The target is 3-hydroxyacyl-ACP dehydratase from Bacteroidales, an enzyme of fatty acid synthesis. The site is a patch of beta strands, their neighboring loops and the end of a helix.

Target sequence, possibly one domain of the protein: MLLNSYFEITNKVATDDGFRYSVKLNPDHEVYKGHFPGMPVCPGVCSTQMIRECIQEATGVKLLISELKQVKFSSLITPNENPNLDIVFSLSDEGDSYKTKCTIESGDTTFLTLKGELKKMQ

The binder is a nanobody (VHH), starting from: QVQLQESGGGLVQAGGSLRLSCAASGSISNINVLGWYRQAPGKQRELVAVIAYRVINYADSVKGRFTISRDNAKNTVYLQMDSLRPEDTAVYYCNAKRSPGSPESYWGQGTQVTVSS

Predicted structure:
């Protein structure tokens, strides 16, 4: 559970193509212990879990990542330098799952691009 | 096919309230985007309020005065309009679509709201 510990949601917008969730990272989170001293870097697994948790917030459906078809890490996320991020995602409802395309970005910088599928737990 | 029918429009004095309803014929179980739009004479149709899954957004001009809601048991979406102003005068349309970005959407025929000073 990363929401309200690793990050918080500061804004939610439904767009024509999907959603834009604005989030603020907590650079003092325990997960950064053991990383480079004085220069925290977001682990990739935390980024994918943050995406899942935002999609759960938008849909109200408990989800598990069932497939990651593409994950591209374009830049390191450093929470001290880029604490405010936008998670931009689309959803296609497949019945028992959602297909998603997602980016994590700040301004003109893209940090992560993801295509995947999430199974509905209910 | 989903067919939408708006109701609840009318003439109201500034400061008053109206509640618009949009009844859907057919199932809305796979309809995840429901919204209200409005069009004043000589203007383009504009978004008033939308529910996309659990995310709700309002046009800035109506925030704090209008509330969108849905009742899935009745296949109905509502727009509660409080503190009405003459600039809210428009034809109000209900819109439904499967998901954000869907090319197909369903529109009602509209209901007139007129706010007099």
């Amino acid at each position: 559970m990363l929401l309200n510990s690793y990050f918080e949601i500061t804004n939610k917008v439904a767009t024509d193509d999907g959603f834009r969730y604005s989030v603020k990272l907590n650079p003092d989170h325990e997960v950064y212990k053991g990383h480079f001293p004085g220069m925290p870097v977001c682990p990739g697994v935390c980024s994918t879990q943050m995406i899942r948790e935002c999609i759960q917030e938008a849909t109200g459906v408990k989800l598990l990542i069932s497939e990651l078809k593409q994950v591209k890490f374009s830049s390191l996320i450093t929470p001290n330098e880029n604490p405010n991020l936008d998670i931009v995602f689309s959803l296609s409802d497949e019945g028992d799952s959602y297909k998603t395309k997602c980016t994590i970005e700040s301004g003109d910088t893209t940090f992560l691009t993801l295509k995947g599928e999430l199974k509905k737990m209910q | 096919q989903v067919q939408l029918q708006e109701s609840g429009g009318g003439l109201v004095q500034a400061g008053g309230s109206l509640r618009l309803s949009c009844a859907a014929s057919g199932s809305i179980s796979n309809i995840n985007v429901l919204g209200w739009y409005r069009q004043a004479p000589g203007k383009q149709r504009e978004l008033v309020a939308v529910i996309a899954y659990r995310v709700i957004n309002y046009a800035d001009s109506v925030k704090g005065r209008f509330t969108i809601s849905r009742d899935n048991a009745k296949n109905t979406v509502y727009l509660q309009m409080d503190s009405l102003r003459p600039e809210d005068t428009a034809v109000y349309y209900c819109n439904a679509k499967r998901s954000p970005g869907s090319p197909e959407s369903y529109w009602g025929q509209g209901t007139q709201v007129t706010v007099s000073s």

Every structure and binding effect here, however plausible, is computed rather than measured. Numbering runs sequentially along each chain, without an antibody scheme. Each design is made from and compared with the best so far, called the parent.

## Design 1: positions 52 and 99

The binder's swaps are alanine 52 to methionine in CDR2 and serine 99 to valine in CDR3. Ala52 rests on target Phe19, while Ser99 grazes target Leu91. The modelled interface deteriorates, and the parent stays. No reliable pose emerges, and neither swap can be blamed alone.

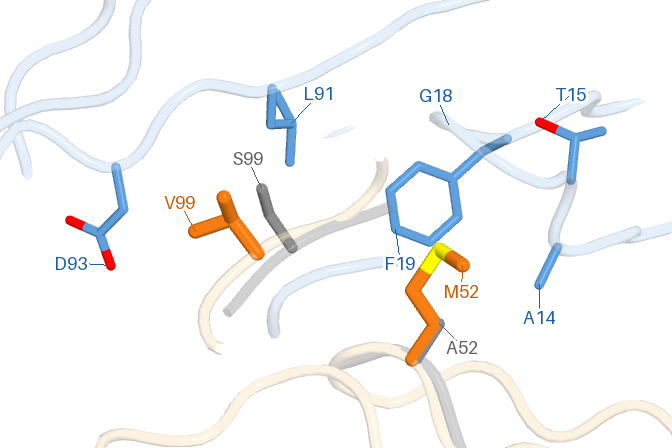
Alanine 52 to methionine and serine 99 to valine near target Phe19 and Leu91, with old side chains gray, new ones orange and target residues blue. These views use one predicted model apiece and draw its polar contacts as dashes; a bond that most other predictions lack is treated as absent in the text.

## Design 2: position 55

Valine 55 to isoleucine alters a CDR2 residue nestled among target Lys12, Ala14, Phe19, Tyr21 and Ala58. The calculation disfavors it. The binder cannot be placed with confidence, perhaps because the hollow has little spare room.

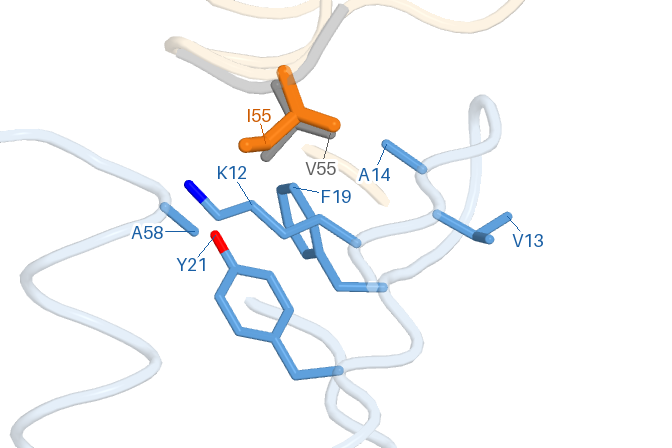
Valine 55 to isoleucine among target Lys12, Phe19, Tyr21 and Ala58.

## Design 3: position 53

Tyrosine 53 to aspartate replaces a CDR2 ring lying against target Phe19, Thr59 and Tyr98. The modelled interface deteriorates sharply. There is no trustworthy pose, but a short, charged side chain probably suits this largely nonpolar patch poorly.

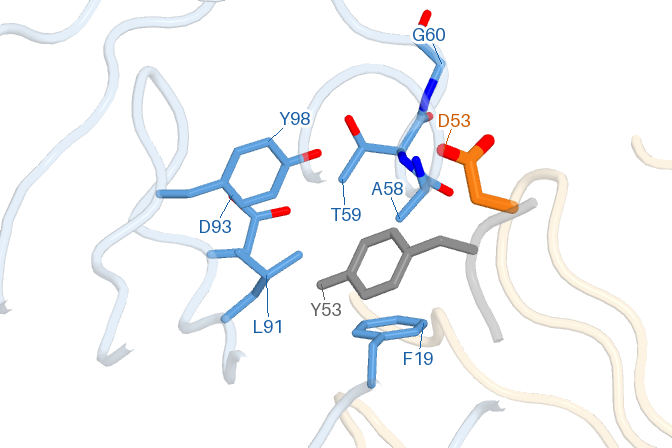
Tyrosine 53 to aspartate, overlaid on the parent's pose, near target Phe19, Thr59 and Tyr98.

## Design 4: positions 53 and 100

Tyrosine 53 to threonine comes with proline 100 to methionine. Tyr53 occupies the patch just described, and Pro100 in CDR3 touches target Asp17, Gly18 and Phe19. The pair is strongly disfavored by the calculation. Docking is uncertain; losing the ring may matter, but the effects cannot be separated.

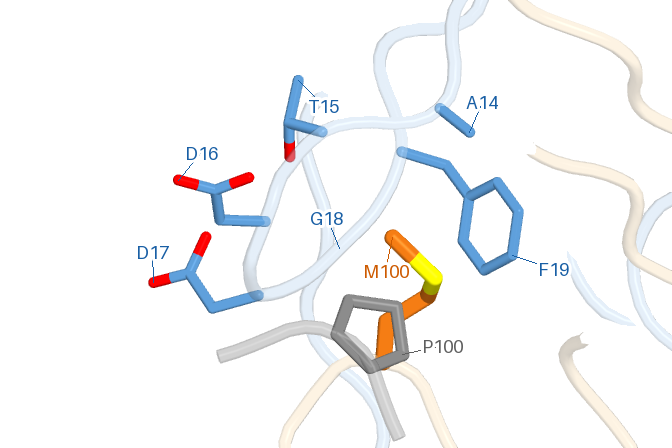
Proline 100 to methionine beside target Asp17, Gly18 and Phe19.

## Design 5: position 99

Serine 99 to aspartate changes the residue that only brushes target Leu91. The modelled interface improves greatly, and this becomes the parent.

Asp99 lies against target Leu91 and Ser92 and hydrogen bonds to the backbone of Asp93. Binder Asn32 also gains a bond to Asp93, while binder Gly101 loses its backbone bond to target Asp16. A carboxylate readily accepts hydrogen bonds from backbone NH groups, which may explain why an acid works beside another acid.

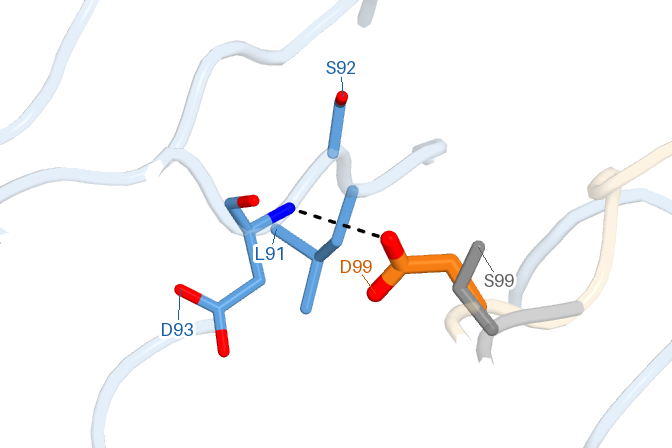
Serine 99 to aspartate beside target Leu91, Ser92 and Asp93.

## Design 6: position 53

The swap is tyrosine 53 to leucine, whose old ring now touches target Leu91 as well as Phe19, Thr59 and Tyr98. The calculation disfavors the change. Leucine keeps Phe19 and Thr59 but misses Leu91 and Tyr98, suggesting that reach matters along with hydrophobicity.

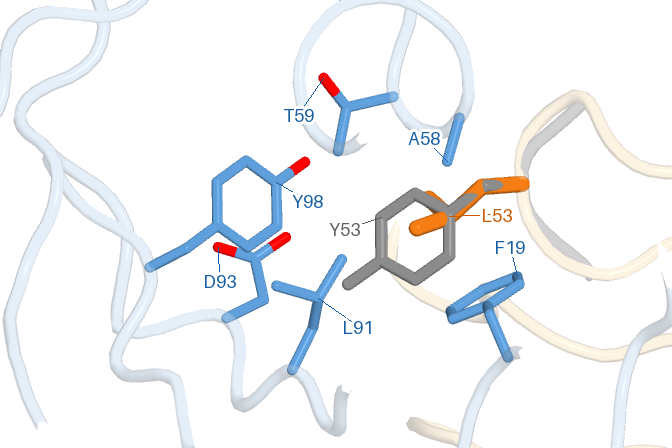
Tyrosine 53 to leucine near target Phe19, Thr59, Leu91 and Tyr98.

## Design 7: positions 53 and 99

Tyrosine 53 to proline and aspartate 99 to leucine replace the ring on target Phe19 and the group bonded to target Asp93. The modelled interface deteriorates markedly. No dependable pose remains, plausibly because both interactions go at once.

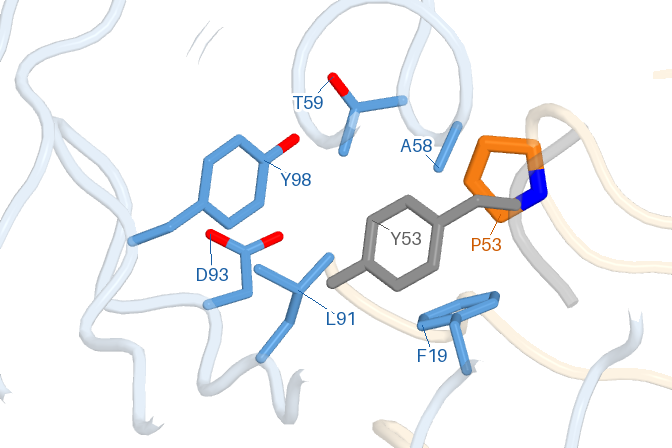
Tyrosine 53 to proline, overlaid on the parent's pose, near target Phe19 and Tyr98.

## Design 8: position 101

Glycine 101 to arginine adds a side chain where CDR3 skims target Asp16 and Asp17. It is disfavored by the calculation. Arg101 does form a salt bridge with Asp17, so the contacts don't explain the result; the loop may need glycine's flexibility.

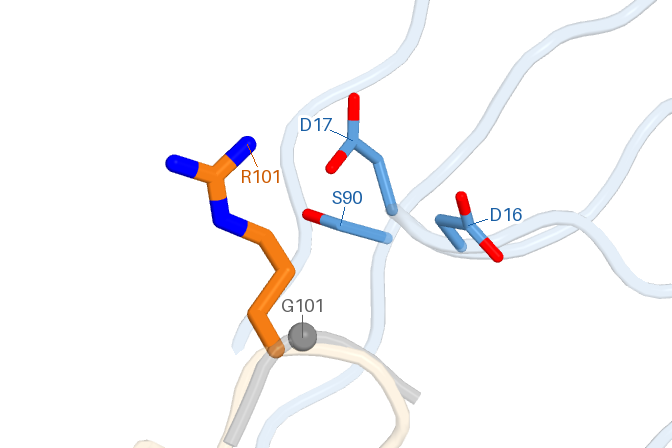
Glycine 101 to arginine beside target Asp16 and Asp17.

## Design 9: position 99

Aspartate 99 to glycine removes the side chain running along target Leu91, Ser92 and Asp93. The modelled interface deteriorates greatly. Gly99 makes no lasting contact, and binder Asn32 loses its bond to Asp93. Binder Gly101 regains its bond to target Asp16, apparently a poor substitute.

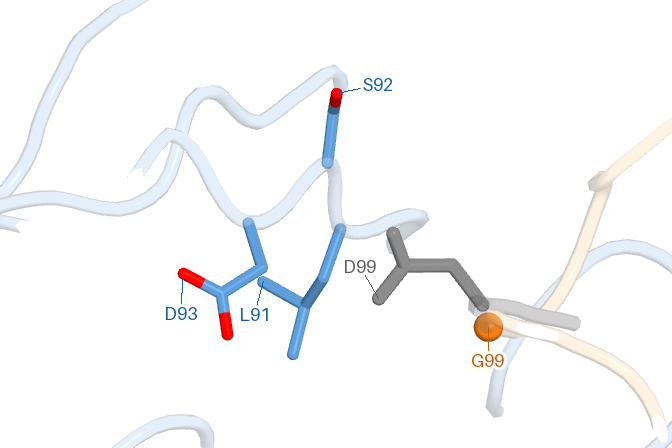
Aspartate 99 to glycine beside target Leu91, Ser92 and Asp93.

## Design 10: positions 32 and 54

Asparagine 32 to glutamate in CDR1 accompanies arginine 54 to valine in CDR2. Asn32 bonds to target Asp93; Arg54 bonds backbone to backbone with target Ala58 and leans on Thr59 and Gly60. The calculation strongly disfavors the pair and settles on no clear pose. Repulsion from Asp93 or poorer packing at the helix end could each contribute.

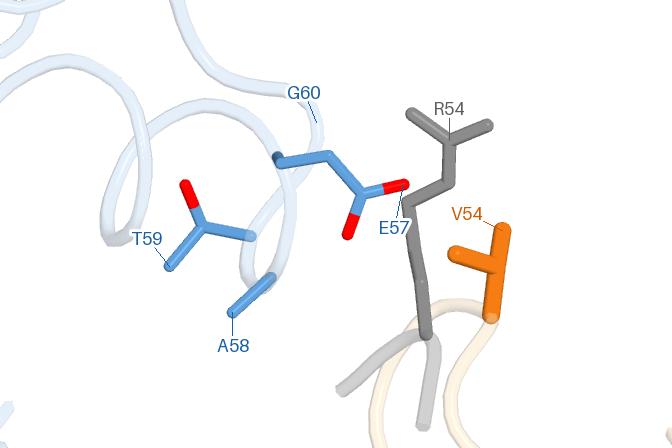
Arginine 54 to valine, overlaid on the parent's pose, near target Ala58, Thr59 and Gly60.

## Design 11: positions 30 and 100

Asparagine 30 to arginine comes with proline 100 to leucine. Asn30 in CDR1 hardly reaches target Asp93, and Pro100 sits on target Asp17, Gly18 and Phe19. The modelled interface improves, and both swaps carry forward.

Arg30 hydrogen bonds to the backbone of target Asp93 and Glu94, while Leu100 keeps proline's contacts and adds target Ala14. Longer reach may help at either position, but neither is tested alone here.

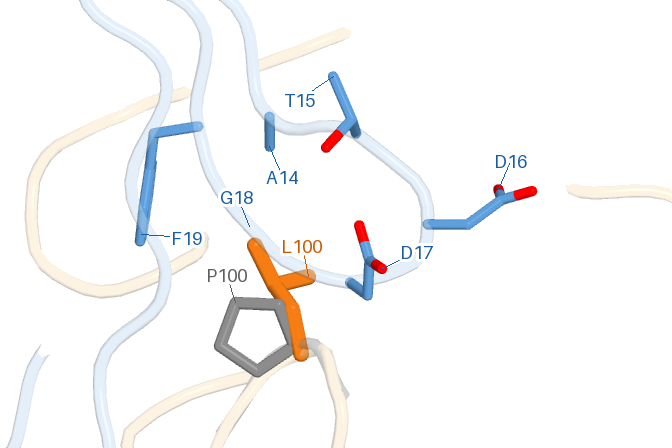
Proline 100 to leucine near target Ala14, Asp17, Gly18 and Phe19.

## Design 12: position 99

Aspartate 99 to serine restores the starting residue in place of the one bonded to target Asp93. The calculation strongly disfavors it. Serine merely grazes target Leu91, so the aspartate still seems important with Arg30 and Leu100 present.

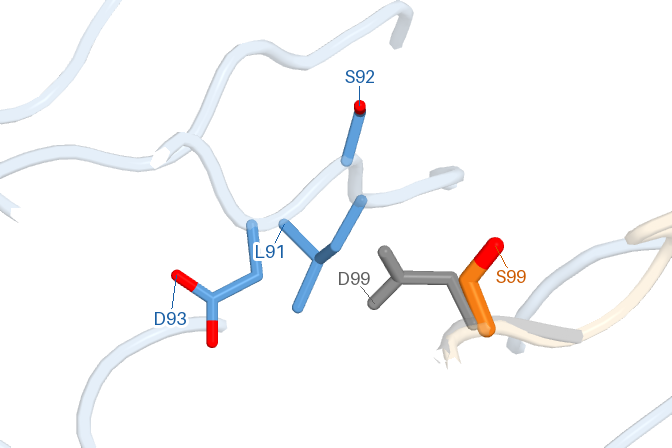
Aspartate 99 to serine beside target Leu91, Ser92 and Asp93.

## Design 13: position 57

Asparagine 57 to threonine alters a CDR2 residue that touches target Val13 and Ala14 and bonds to the Ala14 backbone. The swap is favored by the calculation and joins the parent. Thr57 keeps that bond and the Val13 contact, while binder Val55 trades target Ala14 for Lys12. The contacts show no obvious gain; threonine's preference for strand geometry may help.

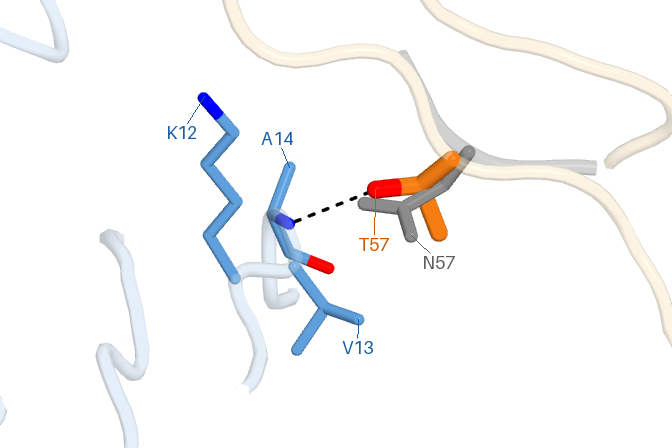
Asparagine 57 to threonine along target Lys12, Val13 and Ala14.

## Design 14: position 32

Asparagine 32 to tyrosine enlarges a hydrogen bond partner of target Asp93. The modelled interface deteriorates severely. Tyr32 still bonds to Asp93, but binder Asp99 loses its packing against target Leu91 and Ser92, and binder Arg30 loses the parent's contact with target Gly95. The ring probably displaces its neighbors.

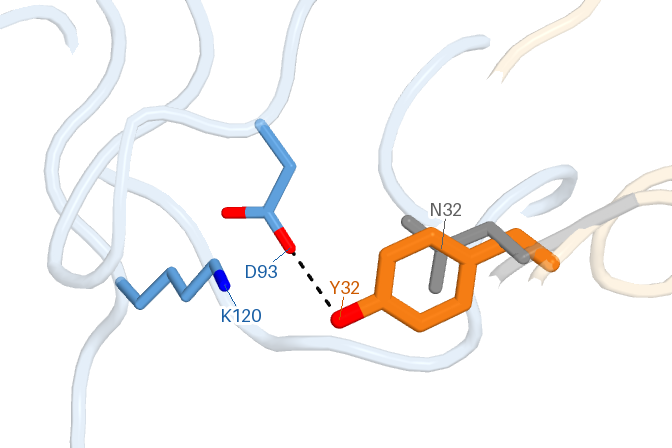
Asparagine 32 to tyrosine near target Asp93 and Lys120.

## Design 15: position 99

Aspartate 99 to isoleucine puts a branched hydrocarbon where the acid meets target Leu91, Ser92 and Asp93. The calculation disfavors this by a wide margin. Ile99 only skims those residues, and binder Asn32 and Tyr53 lose Asp93 and Leu91, respectively. The likely problem is that this side chain cannot hydrogen bond.

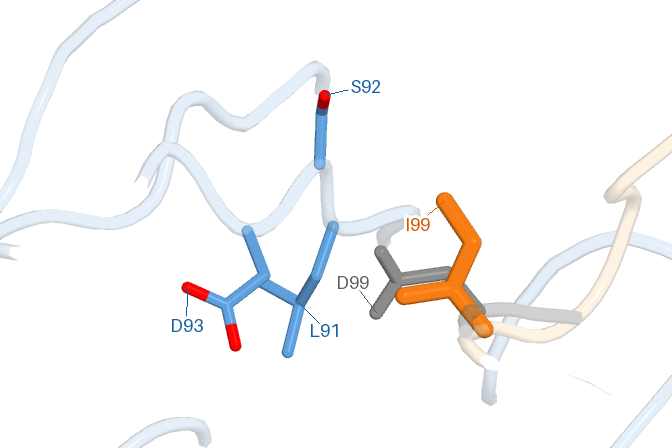
Aspartate 99 to isoleucine beside target Leu91, Ser92 and Asp93.

## Design 16: positions 99 and 100

Aspartate 99 to serine and leucine 100 to proline restore the starting CDR3. Asp99 holds target Leu91 through Asp93, and Leu100 covers target Ala14 and Asp17 through Phe19. The modelled interface deteriorates. Ser99 just brushes Leu91, and Pro100 retains only Gly18 and Phe19. The contacts don't explain why the drop is milder than for serine alone in an earlier parent.

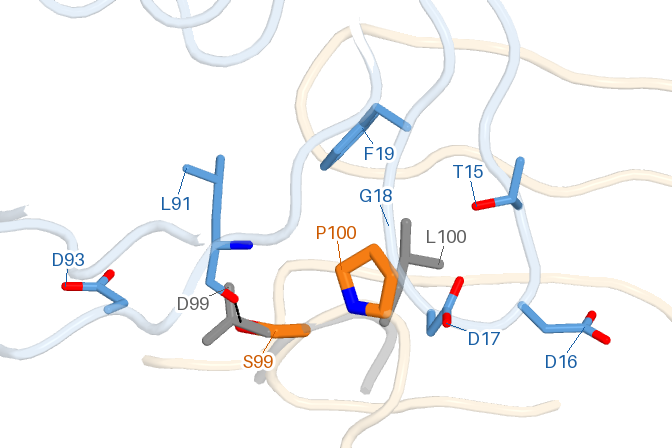
Leucine 100 to proline and aspartate 99 to serine near target Gly18, Phe19, Leu91 and Asp93.

## Design 17: positions 30 and 53

Arginine 30 to valine is paired with tyrosine 53 to tryptophan. Arg30 now forms a salt bridge with target Asp93 and touches Gly95; Tyr53 spans target Phe19, Thr59, Leu91 and Tyr98. The modelled interface is essentially unchanged, so the parent stays. Val30 has no persistent contact, while Trp53 keeps the ring's partners and adds a hydrogen bond to Tyr98. A gain may offset a loss, or both swaps may be nearly neutral.

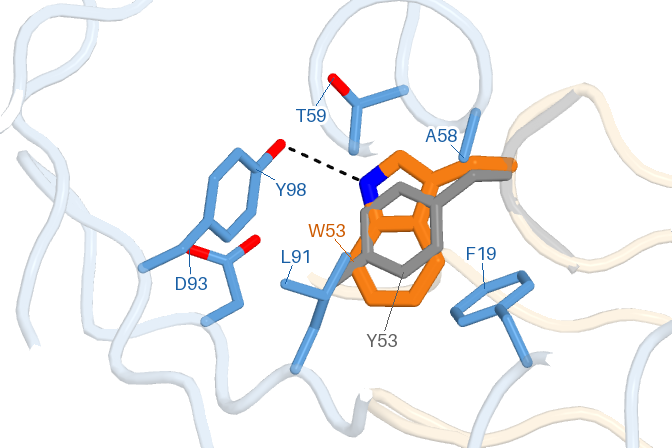
Tyrosine 53 to tryptophan near target Phe19, Thr59, Leu91 and Tyr98.

## Design 18: position 55

Valine 55 to phenylalanine changes the residue seated among target Lys12, Val13, Phe19, Tyr21 and Ala58. It is heavily disfavored by the calculation. Phe55 adds target Ala14, but binder Thr57 loses its bond to that residue, binder Leu100 loses touch with it, and binder Ala52 leaves Phe19. The ring seems to wedge its neighbors away.

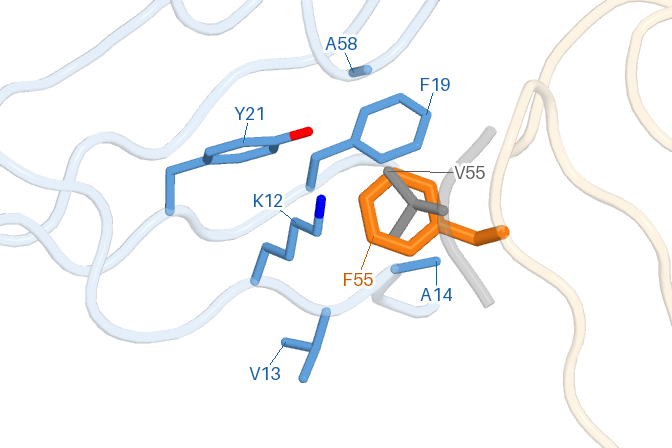
Valine 55 to phenylalanine among target Ala14, Phe19, Tyr21 and Ala58.

## What the target wants

The best design overall is design 13: QVQLQESGGGLVQAGGSLRLSCAASGSISRINVLGWYRQAPGKQRELVAVIAYRVITYADSVKGRFTISRDNAKNTVYLQMDSLRPEDTAVYYCNAKRDLGSPESYWGQGTQVTVSS

It carries Arg30, Thr57, Asp99 and Leu100. Its interface is confidently predicted and strongly favored over the start.

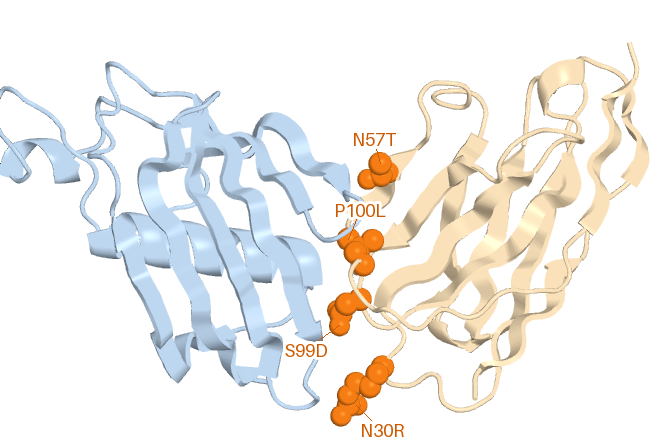
The whole final complex, target pale blue and binder pale orange, with side chains that differ from the start as orange spheres.

The predictions favor nonpolar packing around target Phe19. On the binder, that means a large aromatic at 53 (tyrosine, or possibly tryptophan) and a compact valine at 55. Ala52 and Leu100 complete the cluster, though the evidence for each comes from paired swaps.

Around it, they favor hydrogen bonds to the target's backbone. The clearest case is binder Asp99 reaching target Asp93, where serine, glycine and isoleucine all fare far worse. Binder Thr57 bonds to target Ala14, and binder Arg54 uses its own backbone to meet target Ala58. Binder Asn32 and Arg30 add polar contacts with Asp93, although Arg30 may be replaceable.

The predictions argue against extra bulk at 55, a ring at 32, a nonaromatic residue at 53 and arginine at 101. An added contact is not enough to improve predicted binding, especially when its neighbors lose theirs.